# Mutating a nanobody against a mycobacterial NTF2 family protein

The target is a nuclear transport factor 2 family protein from Mycobacteriaceae: MGPEPRAAQDVARDRCQADVRKQLASPDSAQLPGVRSVAGTLETDGQDMFPLMMDEPLKGVDRSRITVWNVSGTIDAKAEAGGTIHDPFTCRAYFVDGNLADTLVLFDHAH

The starting nanobody, numbered sequentially along its chain: QVQLQESGGGLVQPGGSLRLSCAASGTLFKFSFMGWYRQAPGKERELVASIRSTGSTFYAESVEGRFTISRDNVKNTLYLQMNSLKPEDTAMYYCRDFNRDSWGQGTQVTVSS

Here is the predicted structure of the unmutated complex.
């Protein structure tokens, strides 16, 4: 596994933070405390609802070539309607043969 | 936090058309990855079409060329235009927000002579 898992984790962390910020009303003011990355699997979707596998760039890619990093943390930012948000997020980063192919930002709600 | 409400289902003859709507409540609709699913009696729920926030779309092979998914980010509404309907399209149709794993209640489409 050499240095590739460590590099992929860093790529996932950086890209996921950028993708989360793009979805916020005030991206420049956003703070993302507590970011951590955990290796995951395709099965962690838990719903068999993986539309990313149905479209480019993952369509037709053998599952054995795909690795997943789950990047999670909290969003501290100004809300679009005013006020502030303090919400958890999870971002799944999908790699094909060690190269980042796609991400999916999830706005997970605490149960 | 996100509520999804489908409408536009009904009874239609083969070859007919219907337009389904899914009204979304919530402040992040324009960034949502959205889709339509369907479930016929005794069958598993299946993805029919999906649309990314960028406008990129996917269609199941069984509906490609006949169905069109679209979105209106001003009205926070997802659409499914269904043309050339077949009896095999008879199902409950559900709207889904993939980012929040949220589902609507469904709207029935029945294609029958």
């Amino acid at each position: 596994m050499g240095p590739e898992p460590r590099a992929a984790q860093d790529v996932a962390r950086d890209r996921c933070q950028a993708d989360v910020r793009k979805q916020l009303a005030s991206p420049d003011s956003a703070q993302l405390p507590g970011v951590r990355s955990v290796a995951g699997t395709l099965e962690t979707d838990g719903q068999d609802m993986f539309p990313l596998m149905m479209d480019e760039p993952l369509k037709g890619v053998d599952r054995s070539r795909i690795t997943v990093w789950n990047v999670s943390g909290t969003i501290d930012a100004k809300a679009e309607a005013g006020g502030t948000i303090h919400d958890p997020f999870t971002c799944r980063a999908y790699f094909v043969d060690g190269n980042l192919a796609d991400t999916l930002v999830l706005f997970d709600h605490a149960h | 936090q996100v509520q999804l409400q489908e409408s536009g289902g009904g009874l239609v003859q083969p070859g007919g058309s219907l337009r389904l709507s899914c009204a979304a409540s919530g402040t992040l609709f324009k960034f949502s990855f959205m889709g339509w699913y369907r479930q016929a009696p005794g069958k598993e729920r299946e993805l029919v079409a999906s649309i990314r926030s960028t406008g990129s779309t996917f269609y199941a092979e069984s509906v490609e060329g006949r169905f069109t998914i679209s979105r209106d980010n001003v009205k926070n509404t997802l659409y499914l235009q269904m043309n050339s309907l077949k009896p095999e399209d008879t199902a409950m149709y559900y709207c889904r927000d993939f980012n929040r794993d949220s589902w609507g209640q469904g709207t029935q489409v029945t294609v029958s002579s």

All structures and binding effects here are predicted by computation rather than measured in a lab.

## Trial 1: F33Y and N99Q

Introduce F33Y in CDR1 and N99Q in CDR3 and what you get is an improvement in predicted binding. Y33 stays against target L52 and trades P51 for L104. The longer Q99 keeps its hydrogen bonds to the target backbone at V105 and F107, and adds one to Q23. Either mutation could be responsible, and both enter the working design.

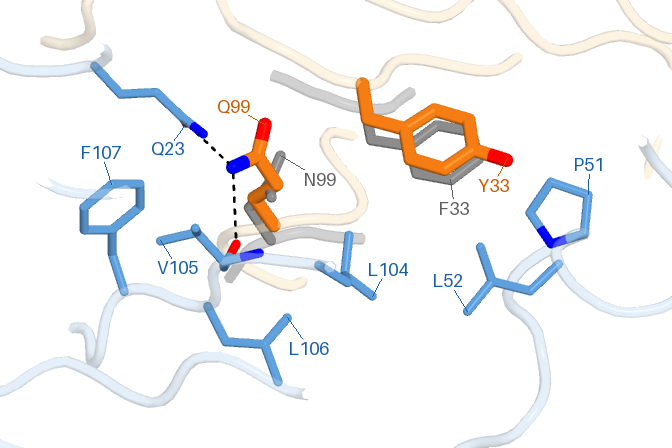
F33Y and N99Q, old side chains gray and new ones orange, with target residues including Q23, L52, L104 and V105 in blue. Only one of the repeated predictions is pictured each time, with dashes for its possible hydrogen bonds; the discussion ignores those that don't recur across predictions.

## Trial 2: F29Y

Computed for F29Y in CDR1: tighter binding to the target. The phenylalanine has no steady contact, whereas tyrosine settles against target L24, I75, I85 and F107 and hydrogen-bonds to D87. Its ring and hydroxyl seem well matched to a greasy patch with an acidic edge. Binder L28 and K30 also gain contacts, and Y29 stays.

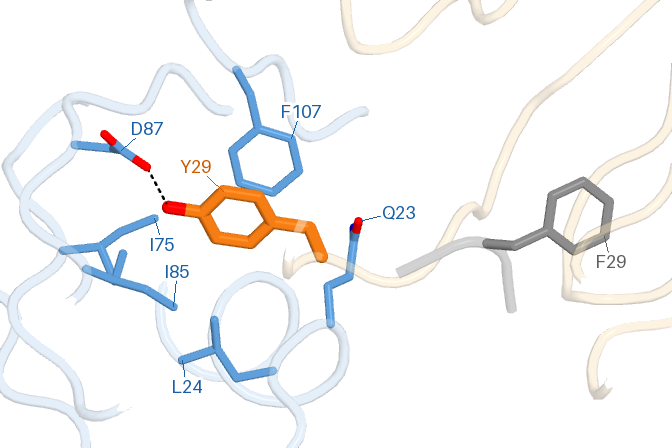
F29Y with target L24, I75, I85, D87 and F107, the old binder laid onto the new pose.

## Trial 3: Y33K and S102N

The predicted verdict on Y33K, paired with S102N in CDR3, is sharply reduced binding. The model cannot place this variant reliably. Binder S102 has no steady contact to lose, so the likelier cause is a charged lysine replacing the ring against target P51, L52 and L104. Both are dropped.

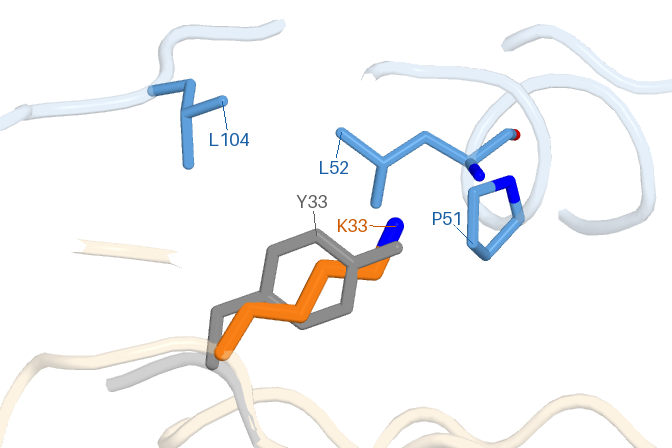
Y33K laid onto the earlier design's pose, near target P51, L52 and L104.

## Trial 4: F98I and R100F

After F98I and R100F in CDR3, the binder is expected to gain affinity over the working design. The partners are unchanged, target P51 for position 98 and F107 for position 100, so the contacts alone don't explain the gain. An aromatic neighbor may suit F107 better than a charged one. Both carry forward.

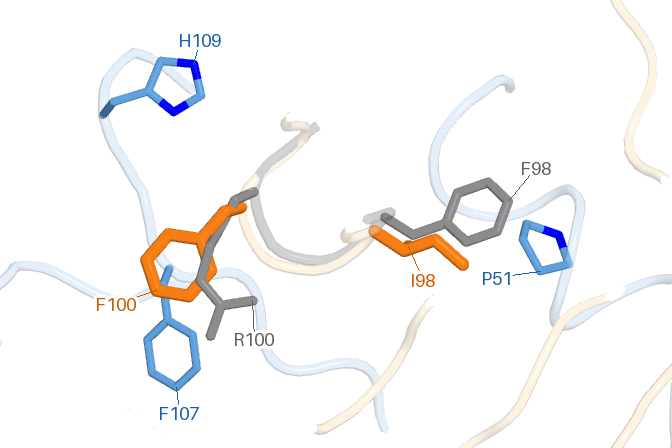
F98I and R100F with target P51, F107 and H109.

## Trial 5: Y29F and R96M

Introduce Y29F with the CDR3 mutation R96M and predicted binding declines steeply, leaving no trustworthy pose. Reverting position 29 removes the hydroxyl that bonds to target D87, while methionine removes a positive charge that grazes target D48. Earlier designs dock with F29, so losing R96 may matter too. Neither is kept.

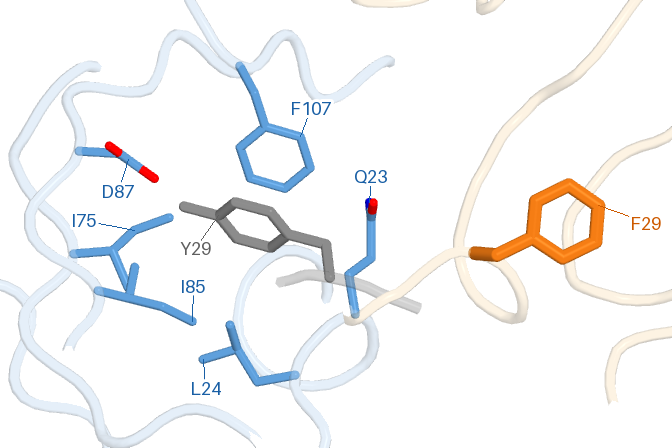
Y29F laid onto the earlier design's pose, among target L24, I75, I85 and D87.

## Trial 6: L28F and Y29N

Computed for L28F and Y29N in CDR1: much weaker binding, with the docking uncertain. Asparagine is probably too small and polar to cover the tyrosine's hydrophobic patch, and phenylalanine may crowd the spot where L28 meets target A79 and I85. The working design stands.

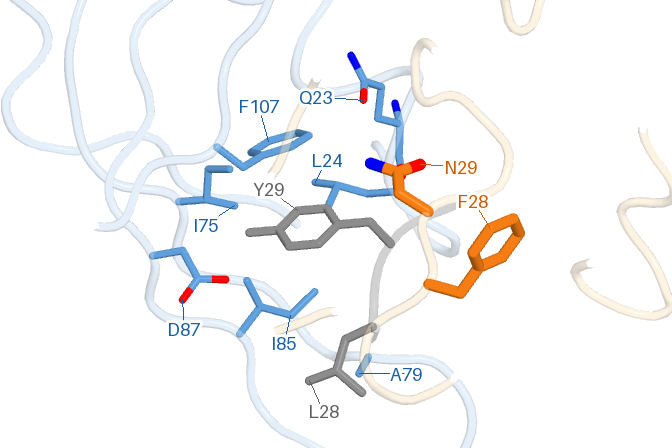
L28F and Y29N laid onto the earlier design's pose, near target I75, A79, I85 and D87.

## Trial 7: R52S and F100L

The modelled verdict on R52S in CDR2, together with F100L, is greatly reduced binding. No dependable complex emerges. Binder R52 forms a salt bridge with target D102 and hydrogen-bonds to the T103 backbone, a job that a short, neutral serine is unlikely to fill. Leucine also removes the ring beside target F107. Both are discarded.

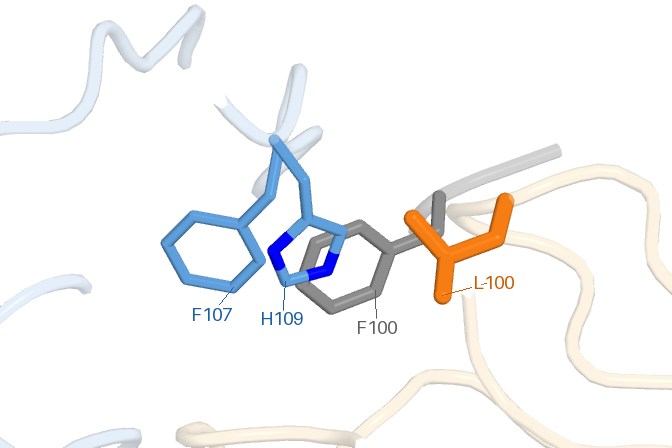
F100L with target F107 and H109.

## Trial 8: R52H and F100I

After R52H and F100I, the binder shows a large predicted loss in affinity and no settled pose. Histidine is shorter than arginine and mostly uncharged, so it probably cannot sustain the bridge to target D102. Isoleucine's effect against target F107 can't be separated out, and neither stays.

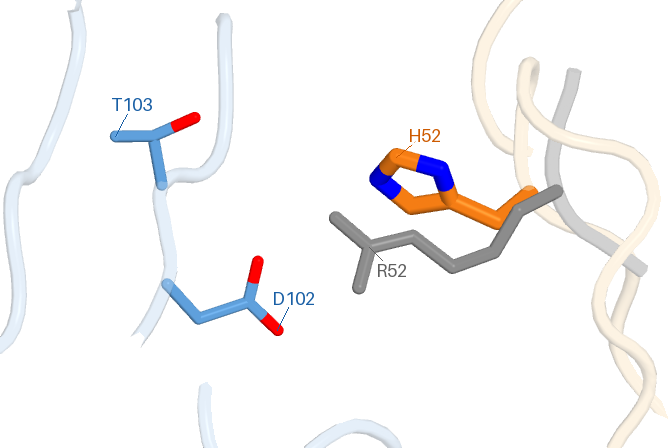
R52H with target D102 and T103.

## Trial 9: K30E and R96Y

Introduce K30E in CDR1 with R96Y and what you get is a severe decline in computed binding. Binder K30 lies along target Q23 and L24, with a backbone hydrogen bond to Q23, and R96 sits near target D48. Neither replacement holds a steady contact, and binder L28 and Y29 lose touch with target I85. Removing two positive charges may be costly against this acidic target. The pair is rejected.

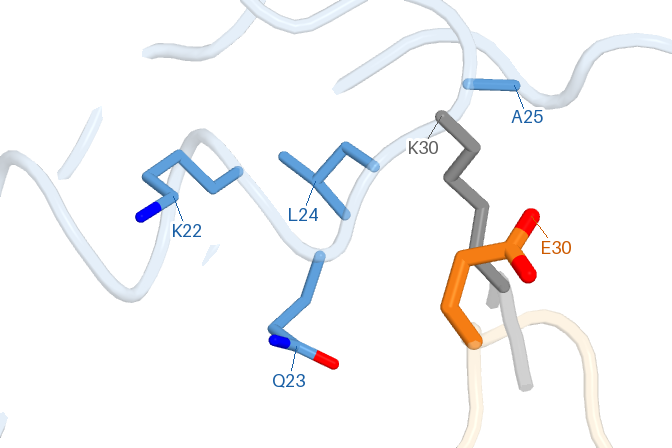
K30E with target K22, Q23, L24 and A25.

## Trial 10: S50D and R52A

Computed for S50D and R52A in CDR2: far weaker binding, without a credible placement. Alanine cannot form the salt bridge to target D102, and aspartate puts a charge where serine only brushes the nonpolar target P51. Either could hurt, and both are left behind.

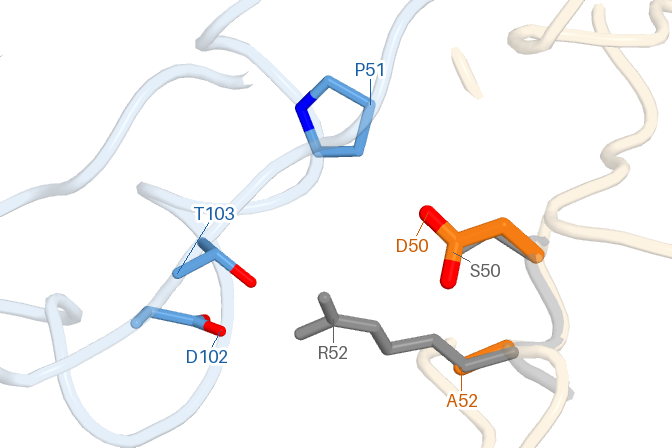
S50D and R52A laid onto the earlier design's pose, near target P51, D102 and T103.

## Trial 11: F58N

The verdict on F58N in CDR2 is improved binding, as predicted. Like the phenylalanine, asparagine rests against target M54 and D55, but it adds a hydrogen bond to the M54 backbone. A small, neutral amide plausibly suits this partly polar surface better than a ring. N58 joins the working design.

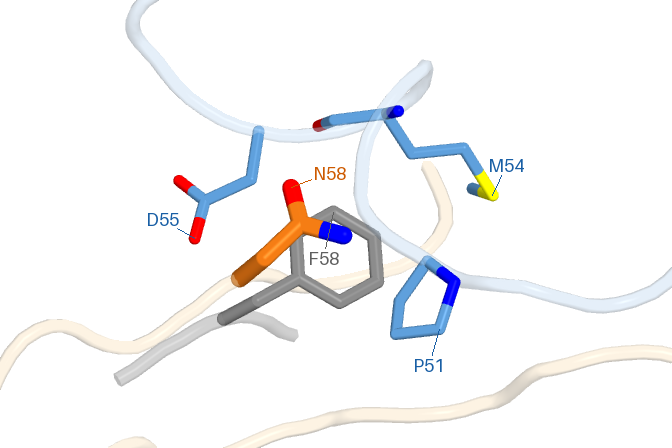
F58N with target P51, M54 and D55.

## Trial 12: L28I and Y33D

After L28I and Y33D, the binder is expected to lose affinity relative to the working design. I28 keeps target I85 but no longer reaches A79. D33 gives up target P51 and L52 and only skims L104. Thinner hydrophobic contact at both sites could explain the loss, and neither is retained.

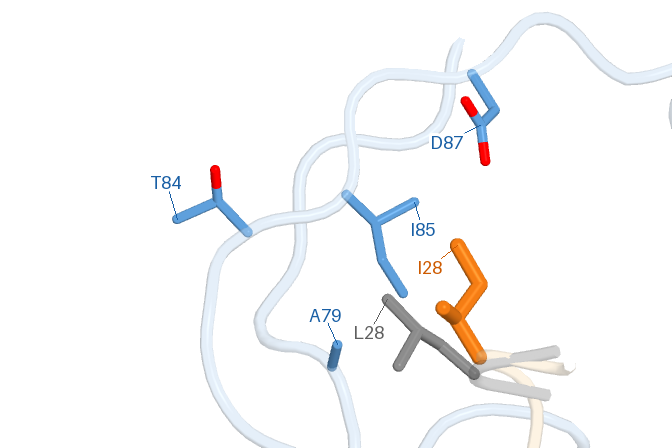
L28I with target A79, T84, I85 and D87.

## Trial 13: F31L and S32A

Introduce F31L and S32A in CDR1 and predicted binding improves. Alanine sits against target Q23, which serine only grazes, while position 31 stays marginal. The snugger fit may help, though neither mutation is tested alone. Binder N58 loses its hydrogen bond to target M54, so that bond appears dispensable. Both mutations carry forward.

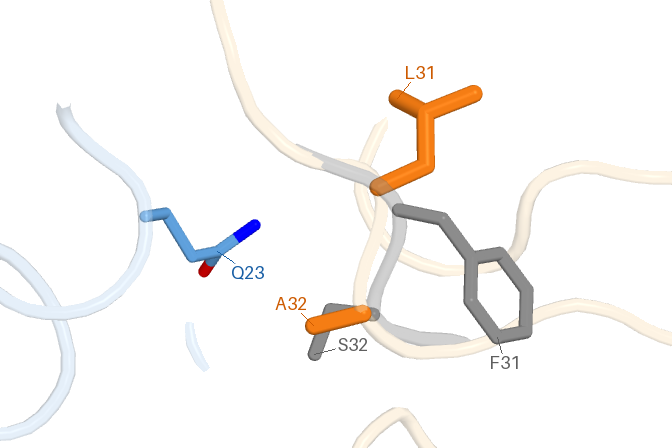
F31L and S32A with target Q23.

## Trial 14: L31P and R52D

Computed for L31P and R52D: drastically weaker binding, and no convincing pose. Aspartate replaces the salt bridge with a likely repulsion from target D102. Proline has little contact to lose but could distort CDR1. The working design is unchanged.

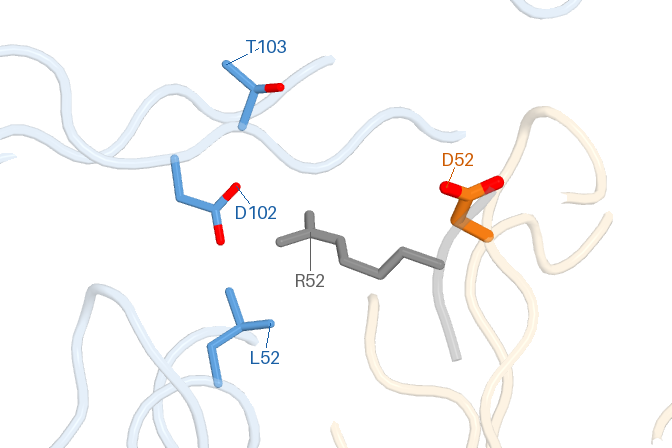
R52D with target L52, D102 and T103.

## Trial 15: N58R

The computed verdict on N58R is reduced binding. Arginine keeps target D55 and regains the hydrogen bond to the M54 backbone, but it comes close to the positively charged target K59. Binder Y33 also loses its P51 contact and a hydrogen bond to the target's L52 backbone. Repulsion and that shift probably outweigh the gains, so N58 stays.

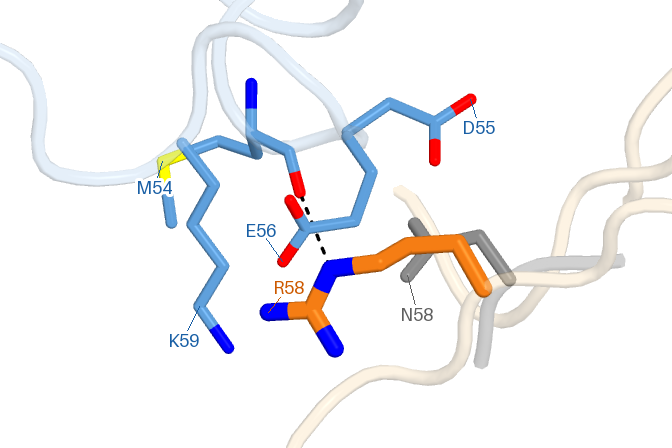
N58R with target M54, D55, E56 and K59.

## Trial 16: I98Y

After I98Y, the binder shows a predicted loss in affinity. Tyrosine still meets target P51, but binder Y33 loses its hydrogen bond to the target's L52 backbone. A bulky ring here may disturb its neighbors, which would also fit the earlier gain when F98 is replaced. I98 remains.

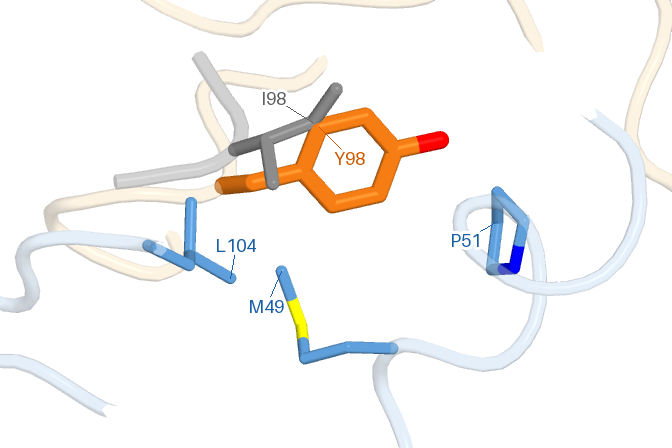
I98Y with target M49, P51 and L104.

## Trial 17: Y33N

Introduce Y33N and what you get is a steep decline in modelled binding. Asparagine keeps only target L104, losing P51, L52 and the hydrogen bond to the L52 backbone. Binder K30 and Q99 lose hydrogen bonds as well. This lone mutation suggests that the site needs a large ring, and Y33 stays.

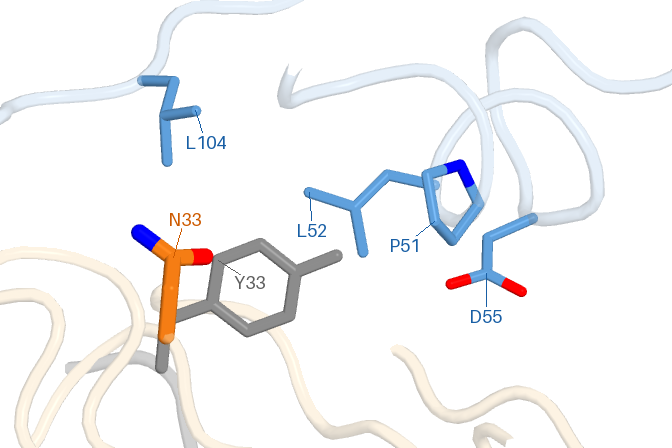
Y33N with target P51, L52, D55 and L104.

## The final design

The best design comes from trial 13 and carries F29Y, F31L, S32A, F33Y, F58N, F98I, N99Q and R100F. Its interface is modelled with confidence, and it is predicted to bind far better than the starting nanobody.

Final sequence: QVQLQESGGGLVQPGGSLRLSCAASGTLYKLAYMGWYRQAPGKERELVASIRSTGSTNYAESVEGRFTISRDNVKNTLYLQMNSLKPEDTAMYYCRDIQFDSWGQGTQVTVSS

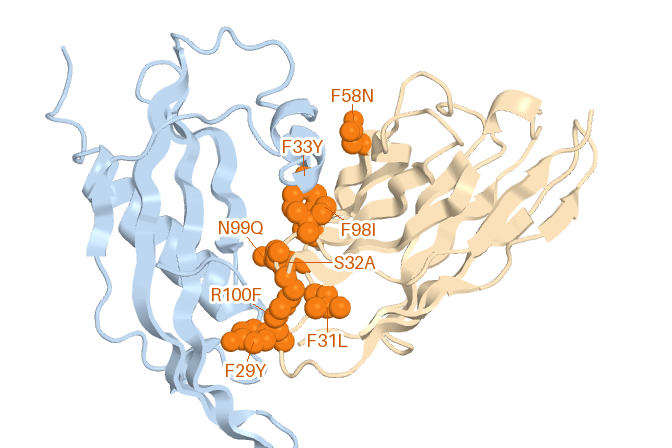
The final complex, target pale blue and binder pale orange, with side chains that differ from the start as orange spheres.

## What this target wants

The predictions favor two tyrosines in CDR1, each combining hydrophobic contact with a hydrogen bond. Binder Y29 covers target L24, I75, I85 and F107 and bonds to D87, while binder Y33 covers target P51, L52 and L104. They also favor arginine at binder position 52, opposite target D102. Every variant lacking it fares far worse, although each carries a second mutation.

Elsewhere on the binder, they favor a neutral amide at 58, isoleucine over tyrosine at 98, and Q99 bonding to target Q23 and the V105 and F107 backbone. Leucine at 28, alanine at 32, phenylalanine at 100 and the positive K30 and R96 are supported only by paired mutations.

The changes to avoid, by these predictions, are small polar or charged replacements for either tyrosine, loss of the salt bridge, a long positive side chain near target K59, and extra bulk at binder position 98.